Client: The target is cytidine deaminase from Bacillota: MATTEMIDLAIEVSKKAYVPYSHFPIGAVLLTKDGKIFTGVNVENASFGLTNCGERTAIFKAVSEGYQSFSELVVYGETEEPVSPCGACRQVMTEFMAPDALITLVAKDKSTKVMTLEELLPYSFRDLD

The starting nanobody, numbered sequentially along its chain, is: DVQLVESGGGLVNPGGSLRLSCAASGRTFDNYLTGWFRQAPGKEREFVVAIGRGRPLPDAVSLEGRFTISRDNAKNTVYLQINSLRPEDTAVYYCASFLLLEGYPGYLGLLNAYWGQGTLVTVSS

In silico complex, binder last:
């Protein structure tokens, strides 16, 4: 369960988002299984297909630092209802997070929706061995 | 929430060794770091060393490898082995359970920290 400190961090980092096209900042807080926290924000591109979401930014930063196991993710967006991750971000989560990992989605009024990764992307394509 | 109880402090001669224990009870969190901080008289609390899910984090370079952290998961206990003790090591040693934000200098990026009451280590001069 995300704490007030983690939610406030997601809100605060979202202010650093690079969003000149949508003006829709996303802040993400990623908790590793090793006690380290990484943050991410969306980084937009004029070619929208090259935009990187805040969730993936946090995950890729952590992986590049050698952390590959994550237990929780907090995602903040300035939305009326708790923000919904895109399908690409859900698939990237399944690469590094267990089905029971908790995803806390935070709306602009700080209301939350807590889901497991399995709930976000049921029967996901996973490990090929 | 988690409660942390330190033990093993005391008076010791220079060059001696001590092993501090930090026993965790209540609600524990597998994904938290557990670490040791110390506060000498008239100084600010400083980071010593921490351990995550079975791997220690690097300690401060100034400690010269004299401090070794380990964990016994069966007992929910973290240990700090302090060797070659010096009078400068005299301090109250605190155990903490916490999350650490990457990119912050030192221990300033602590989140969700839980603290023990501390145990006094005195190295006679």
């Amino acid at each position: 369960m995300a704490t007030t400190e983690m939610i406030d961090l997601a809100i605060e980092v979202s202010k650093k988002a690079y969003v000149p096209y949508s003006h829709f900042p996303i802040g993400a807080v990623l908790l590793t299984k090793d006690g380290k926290i990484f943050t991410g924000v969306n980084v937009e591109n004029a070619s929208f297909g090259l935009t990187n979401c805040g969730e993936r930014t946090a995950i890729f930063k952590a992986v590049s630092e050698g952390y590959q196991s994550f237990s929780e993710l907090v995602v903040y967006g300035e939305t009326e209802e708790p923000v919904s991750p895109c399908g690409a971000c859900r698939q990237v989560m399944t690469e590094f997070m267990a089905p029971d990992a908790l995803i806390t989605l935070v709306a602009k009024d700080k209301s939350t929706k807590v889901m497991t990764l399995e709930e976000l992307l049921p029967y996901s394509f996973r490990d090929l061995d | 929430d988690v409660q942390l109880v330190e033990s093993g402090g005391g008076l010791v001669n220079p060059g001696g060794s001590l092993r501090l224990s930090c026993a965790a009870s209540g609600r524990t969190f597998d994904n938290y770091l557990t670490g040791w901080f110390r506060q000498a008289p008239g100084k600010e609390r400083e980071f010593v060393v921490a351990i995550g899910r079975g791997r220690p984090l690097p300690d401060a370079v100034s400690l010269e490898g004299r401090f070794t952290i380990s964990r016994d998961n069966a007992k929910n206990t973290v240990y700090l082995q302090i060797n070659s003790l010096r009078p400068e090591d005299t301090a109250v040693y605190y155990c903490a359970s916490f999350l650490l934000l990457e990119g912050y200098p030192g221990y300033l990026g602590l989140l969700n920290a839980y603290w023990g009451q501390g145990t006094l280590v005195t190295v006679s001069s």

Consultant: All structures and binding effects here are computed estimates, untested by experiment.

Client: Is the interaction likely to be reinforced by Arg53 to Trp, Glu102 to Asp and Asn112 to Ser?

Consultant: No, likely badly undermined, with no reliable pose. In the parent, the best design so far, CDR2's Arg53 only grazes the target. In CDR3, Glu102 forms a salt bridge with target Lys36, and Asn112 hydrogen-bonds to target Thr3 and Glu5. Shorter side chains may fall short, but no single substitution can be blamed.

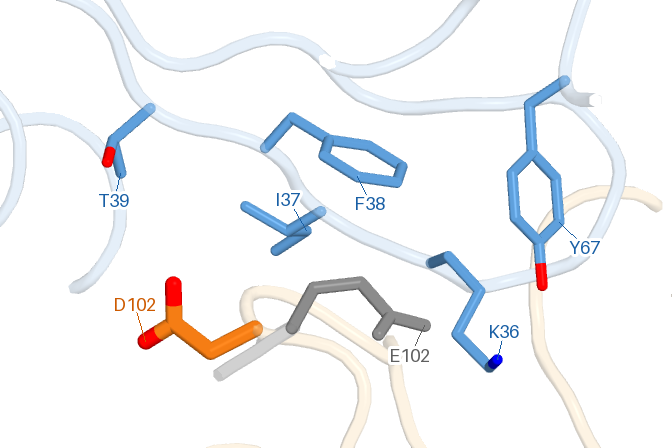
Glu102 to Asp, overlaid on the parent's pose near target Lys36 and Phe38, with the old side chain gray, the new orange and target residues blue. In every panel, a dashed line is a polar contact in that particular model; some don't hold up in repeat predictions, and the text doesn't count them.

Client: Would a design with Leu33 to Lys and Arg53 to Tyr be preferred over the parent?

Consultant: No, the parent is predicted to bind far better, and this design finds no dependable placement. CDR1's Leu33 rests against target Gly35. A lysine there might be repelled by the target's nearby Lys33 and Lys36.

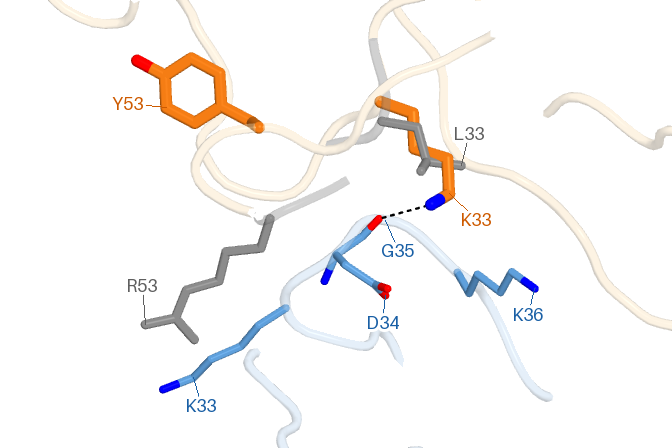
Leu33 to Lys and Arg53 to Tyr, with target Lys33 through Lys36.

Client: Do Asp30 to Tyr and Asn31 to Phe improve binding?

Consultant: No, predicted binding is much worse, and the pose is uncertain. In CDR1, Asp30 only brushes target Lys33, but Asn31 nestles against target Leu31 and Lys33 and hydrogen-bonds to target Ser71. Phenylalanine's ring cannot make that bond and may crowd the site.

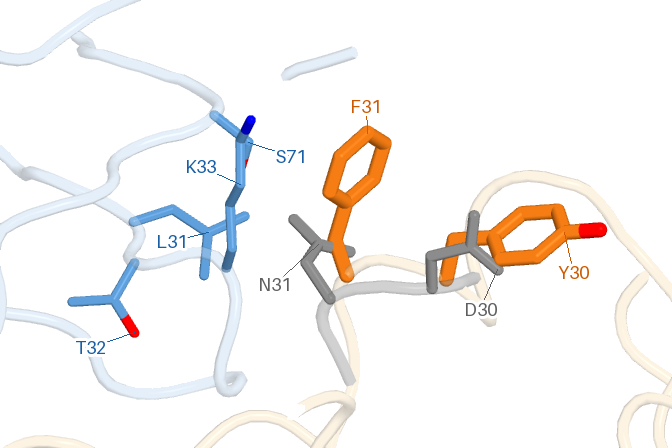
Asn31 to Phe and Asp30 to Tyr, with target Leu31, Lys33 and Ser71.

Client: With Asn31 to Lys, Phe98 to Ser and Leu100 to Asp, is the design expected to keep, gain or lose binding?

Consultant: Likely to lose a great deal, with no convincing pose. Besides replacing Asn31, it alters CDR3, where Phe98 skims target Gly35 and Leu100 pairs its backbone with the target's strand at Gly35 and Ile37. Leu100 also lies against target Lys36, and aspartate may replace that nonpolar contact poorly.

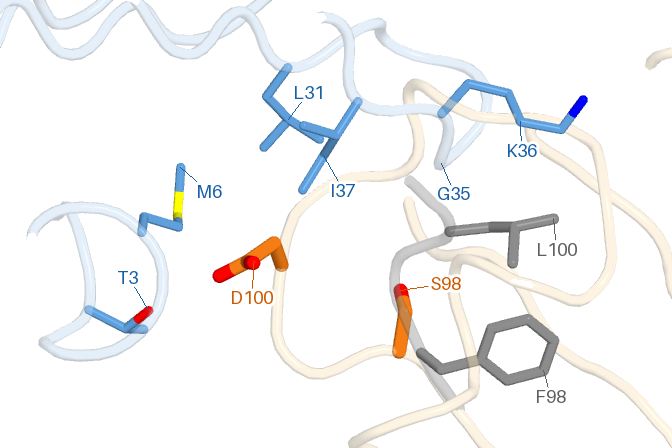
Leu100 to Asp and Phe98 to Ser, overlaid on the parent's pose near target Gly35, Lys36 and Ile37.

Client: Do Asn31 to Ser and Tyr32 to Arg leave affinity intact?

Consultant: No, predicted affinity actually increases greatly, making this the parent. Ser31 retains the contacts with target Leu31, Lys33 and Ser71, though the backbone bond to target Gly35 goes. CDR1's Arg32, like the tyrosine, hardly reaches the target, although its charge may suit nearby target Asp34. Some CDR3 contacts also disappear, so the contacts do not readily explain the gain.

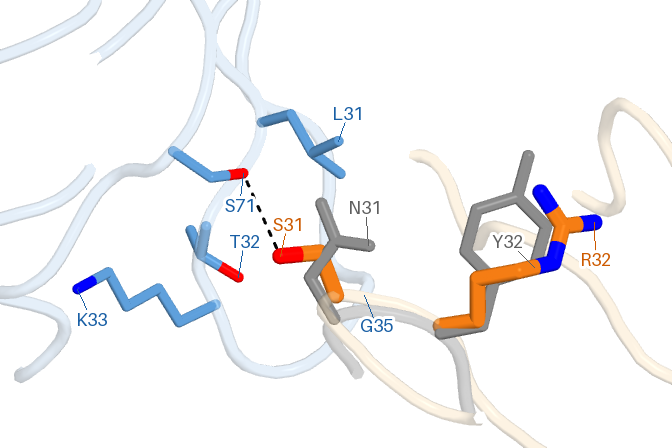
Asn31 to Ser and Tyr32 to Arg, with target Leu31, Lys33, Gly35 and Ser71.

Client: Are Arg53 to Asn, Leu99 to Ser and Asn112 to Ser likely to reinforce the interaction?

Consultant: No, they likely undermine it severely, leaving no trustworthy pose. In the parent, Arg53 leans on target Lys33 and Asp34, CDR3's Leu99 covers target Leu31 and Ile37, and Asn112 hydrogen-bonds to target Glu5. Shrinking them together plausibly removes too much contact, particularly at the hydrophobic patch.

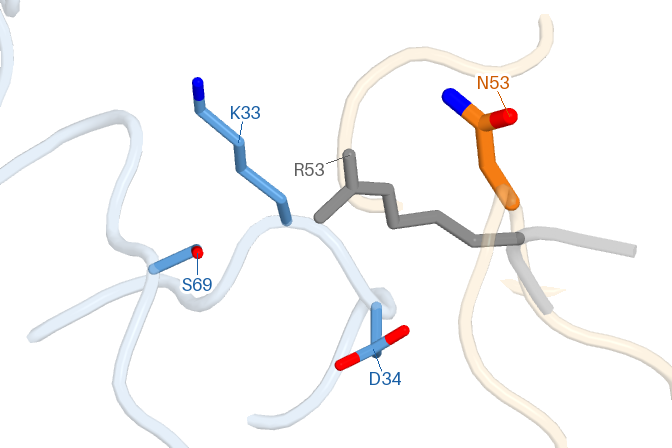
Arg53 to Asn, overlaid on the parent's pose near target Lys33 and Asp34.

Client: Would Ser31 to Met, Arg55 to Tyr and Leu99 to Met engage the target better?

Consultant: No, the predictions strongly favor the parent. Met31 loses the hydrogen bond to target Ser71, and Tyr55 in CDR2 gives up arginine's salt bridge with target Asp34. Met99 still covers the hydrophobic patch, so the polar losses are the likelier cause.

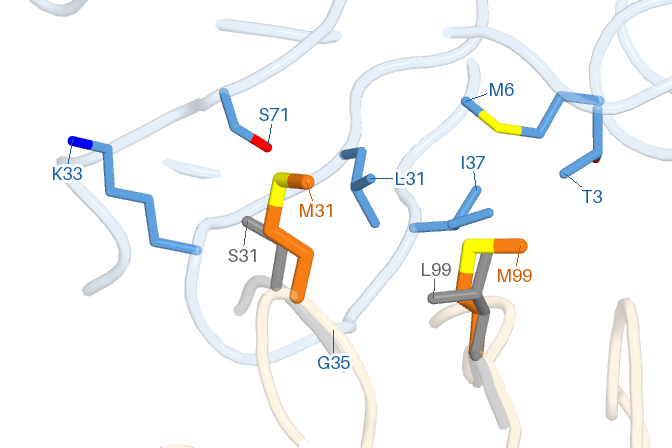
Ser31 to Met and Leu99 to Met, with target Met6, Leu31, Ile37 and Ser71.

Client: Does combining Ser31 to Gly, Leu33 to Phe and Leu100 to Phe improve binding?

Consultant: No, it makes modeled binding worse. Gly31 has no hydroxyl for target Ser71. Phe33 spreads across target Asp34 to Lys36, and Phe100 preserves leucine's contacts, but the binder's Glu102 loses its backbone bond to target Ile37. The added bulk may disturb the strand pairing.

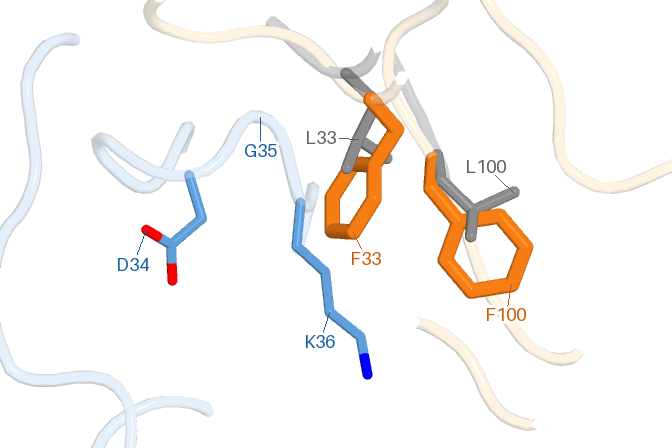
Leu100 to Phe and Leu33 to Phe, with target Asp34, Gly35 and Lys36.

Client: Should Leu33 to Ala, Arg53 to Tyr and Gly54 to Thr keep, gain or lose binding?

Consultant: Likely to gain binding, so this becomes the parent. Ala33 eases away from target Gly35, while Tyr53 stays against target Lys33 and adds a backbone-mediated hydrogen bond with target Asp34. In CDR2, Thr54 touches and hydrogen-bonds to that aspartate, where glycine had no lasting contact. The binder's Asp30 also gains a salt bridge with target Lys33, and Ser31 a backbone bond to it. This polar network probably helps, though credit cannot be divided. Tyr53's presence here suggests that the binder's Lys33 was the earlier problem.

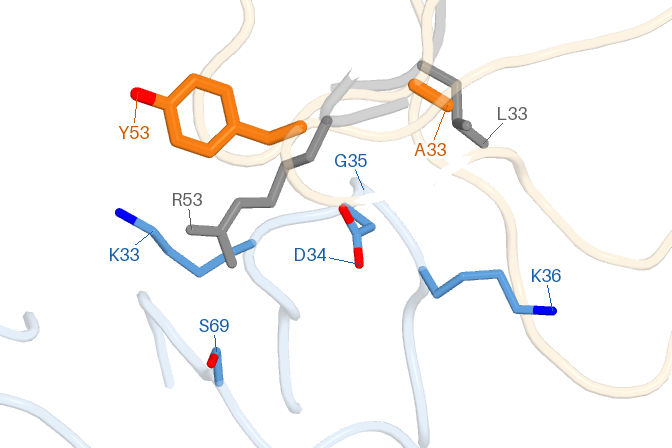
Arg53 to Tyr and Leu33 to Ala, with target Lys33, Asp34 and Gly35.

Client: Does Leu100 to Gln leave affinity intact?

Consultant: No, predicted affinity drops sharply. The backbone bonds to target Gly35 and Ile37 survive, but the packing against target Lys36 and the binder's Asp30 salt bridge vanish. This lone substitution suggests that backbone pairing is not enough: lysine's hydrocarbon stem seems to need a nonpolar partner.

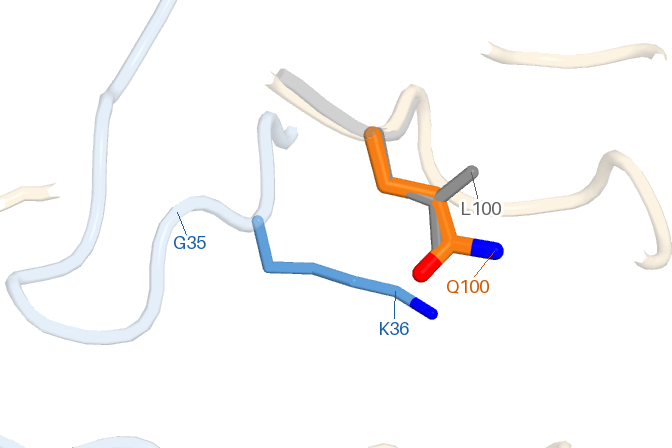
Leu100 to Gln, with target Gly35 and Lys36.

Client: Is Leu111 to Tyr likely to reinforce the interaction?

Consultant: No, likely undermined. CDR3's Leu111 only brushes target Leu9 and Ile37, whereas tyrosine presses against target Glu5 and Ile37 and hydrogen-bonds to the Glu5 backbone. However, the binder's Leu99 leaves target Met6, and Leu101 leaves target Leu9. The larger residue may cost more hydrophobic contact with that helix than it repays.

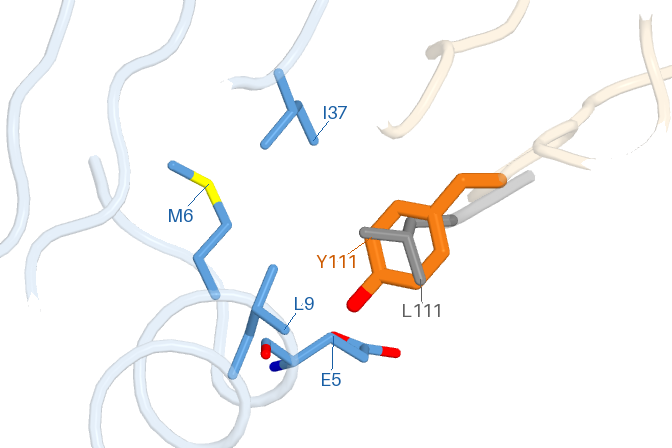
Leu111 to Tyr, with target Glu5, Met6, Leu9 and Ile37.

Client: Would Ser31 to Tyr with Leu111 to Arg be preferred over the parent?

Consultant: No, the parent is expected to bind better. Tyr31 touches target Lys33 and Ser71 but loses serine's hydrogen bonds to them, and the binder's Asp30 salt bridge breaks. Arg111 meets target Glu5 without forming a salt bridge, while the binder's Leu99 again leaves target Met6. Either substitution could be responsible.

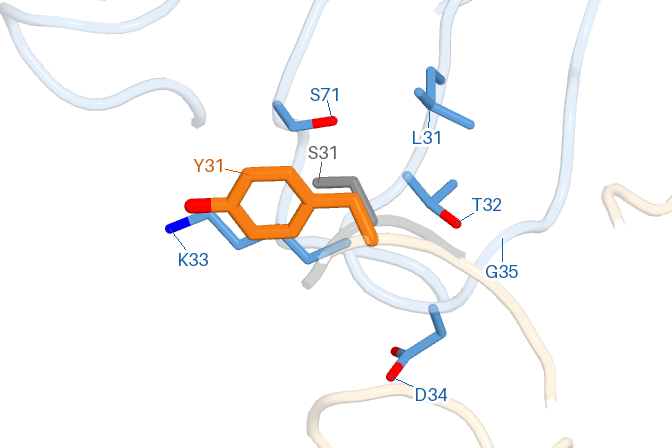
Ser31 to Tyr, with target Leu31, Lys33 and Ser71.

Client: Do Ser31 to Thr, Tyr53 to Trp and Leu57 to Val improve binding?

Consultant: No, computed binding is worse. Trp53 reproduces tyrosine's contacts, and Val57 in CDR2 gives up only glancing ones. Thr31 loses serine's hydrogen bonds to target Lys33 and Ser71, and the binder's Asp30 salt bridge goes too, making position 31 the main suspect.

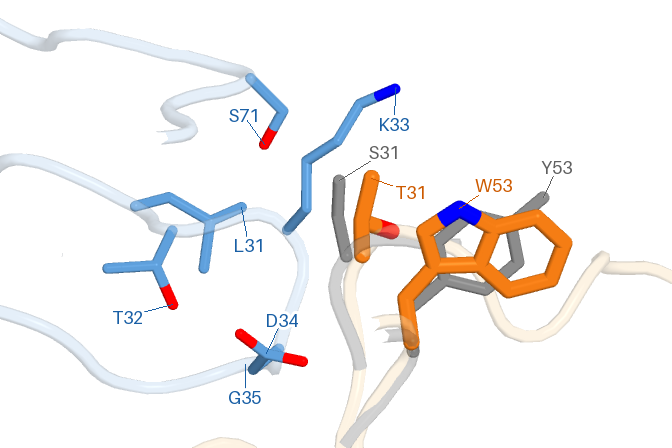
Ser31 to Thr and Tyr53 to Trp, with target Lys33, Asp34 and Ser71.

Client: Is Tyr107 to Glu expected to keep, gain or lose binding?

Consultant: Likely to gain binding, and it is carried forward. Neither residue at this CDR3 position makes lasting contact with the target, although the binder's Leu111 now settles against target Glu5. An effect on loop shape or charge is possible, but the contacts leave the cause open.

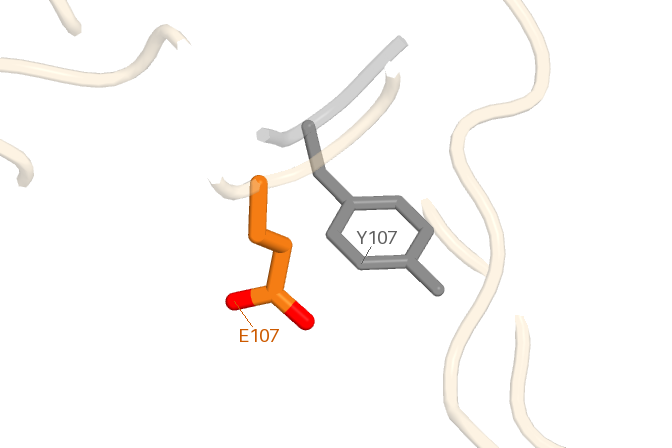
Tyr107 to Glu, with no target residue near enough to draw.

Client: Does Ser31 to Thr on its own leave affinity intact?

Consultant: No, predicted affinity drops. Thr31 keeps the backbone bond to target Lys33 but loses contact with target Leu31 and the hydrogen bond to target Ser71. The binder's Asp30 salt bridge also breaks. Threonine still has a hydroxyl, so its branched shape probably fits poorly.

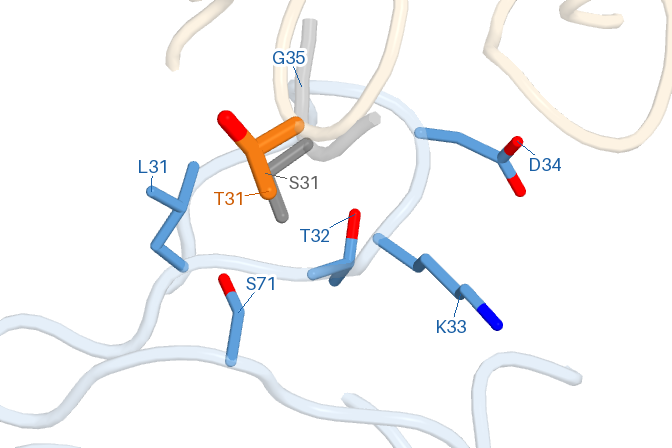
Ser31 to Thr, with target Leu31, Lys33 and Ser71.

Client: Which design is best overall?

Consultant: The one carrying Asn31 to Ser, Tyr32 to Arg, Leu33 to Ala, Arg53 to Tyr, Gly54 to Thr and Tyr107 to Glu. It has a confidently modeled interface and is predicted to bind far better than the starting nanobody: DVQLVESGGGLVNPGGSLRLSCAASGRTFDSRATGWFRQAPGKEREFVVAIGYTRPLPDAVSLEGRFTISRDNAKNTVYLQINSLRPEDTAVYYCASFLLLEGYPGELGLLNAYWGQGTLVTVSS

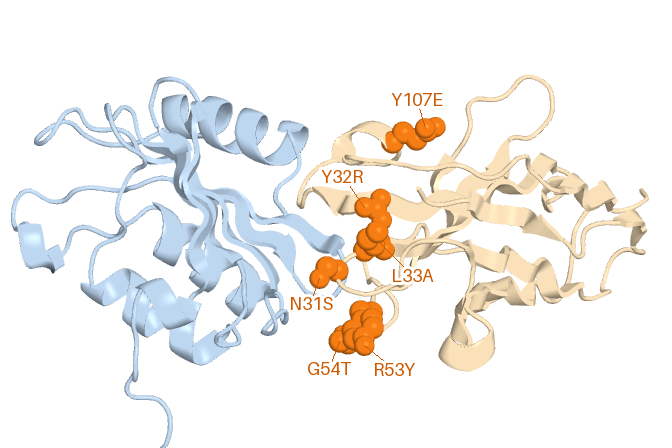
The final complex, with the target pale blue, the binder pale orange and side chains that differ from the start as orange spheres.

Client: What does this target want from a binder?

Consultant: The predictions favor a CDR3 that pairs its backbone with the target's strand at Gly35 and Ile37, through binder positions 100 and 102. Leu100 and Glu102 engage target Lys36 by packing and charge respectively, while the binder's Leu99 and Leu101 cover target Met6, Leu9 and Ile37.

Around the target's Lys33 and Asp34 loop, they favor polar partners: Asp30 for the lysine, Thr54 and Arg55 for the aspartate, and a small, unbranched Ser31 reaching target Ser71. The best design also has alanine at binder position 33, tyrosine at 53 and glutamate at 107, though only the last is examined alone.

They disfavor glutamine at binder position 100, threonine at 31 and tyrosine at 111. With less certainty, since those substitutions come in groups, they also argue against bulky residues at 31, lysine or phenylalanine at 33, and small polar residues replacing Leu99 or Leu100.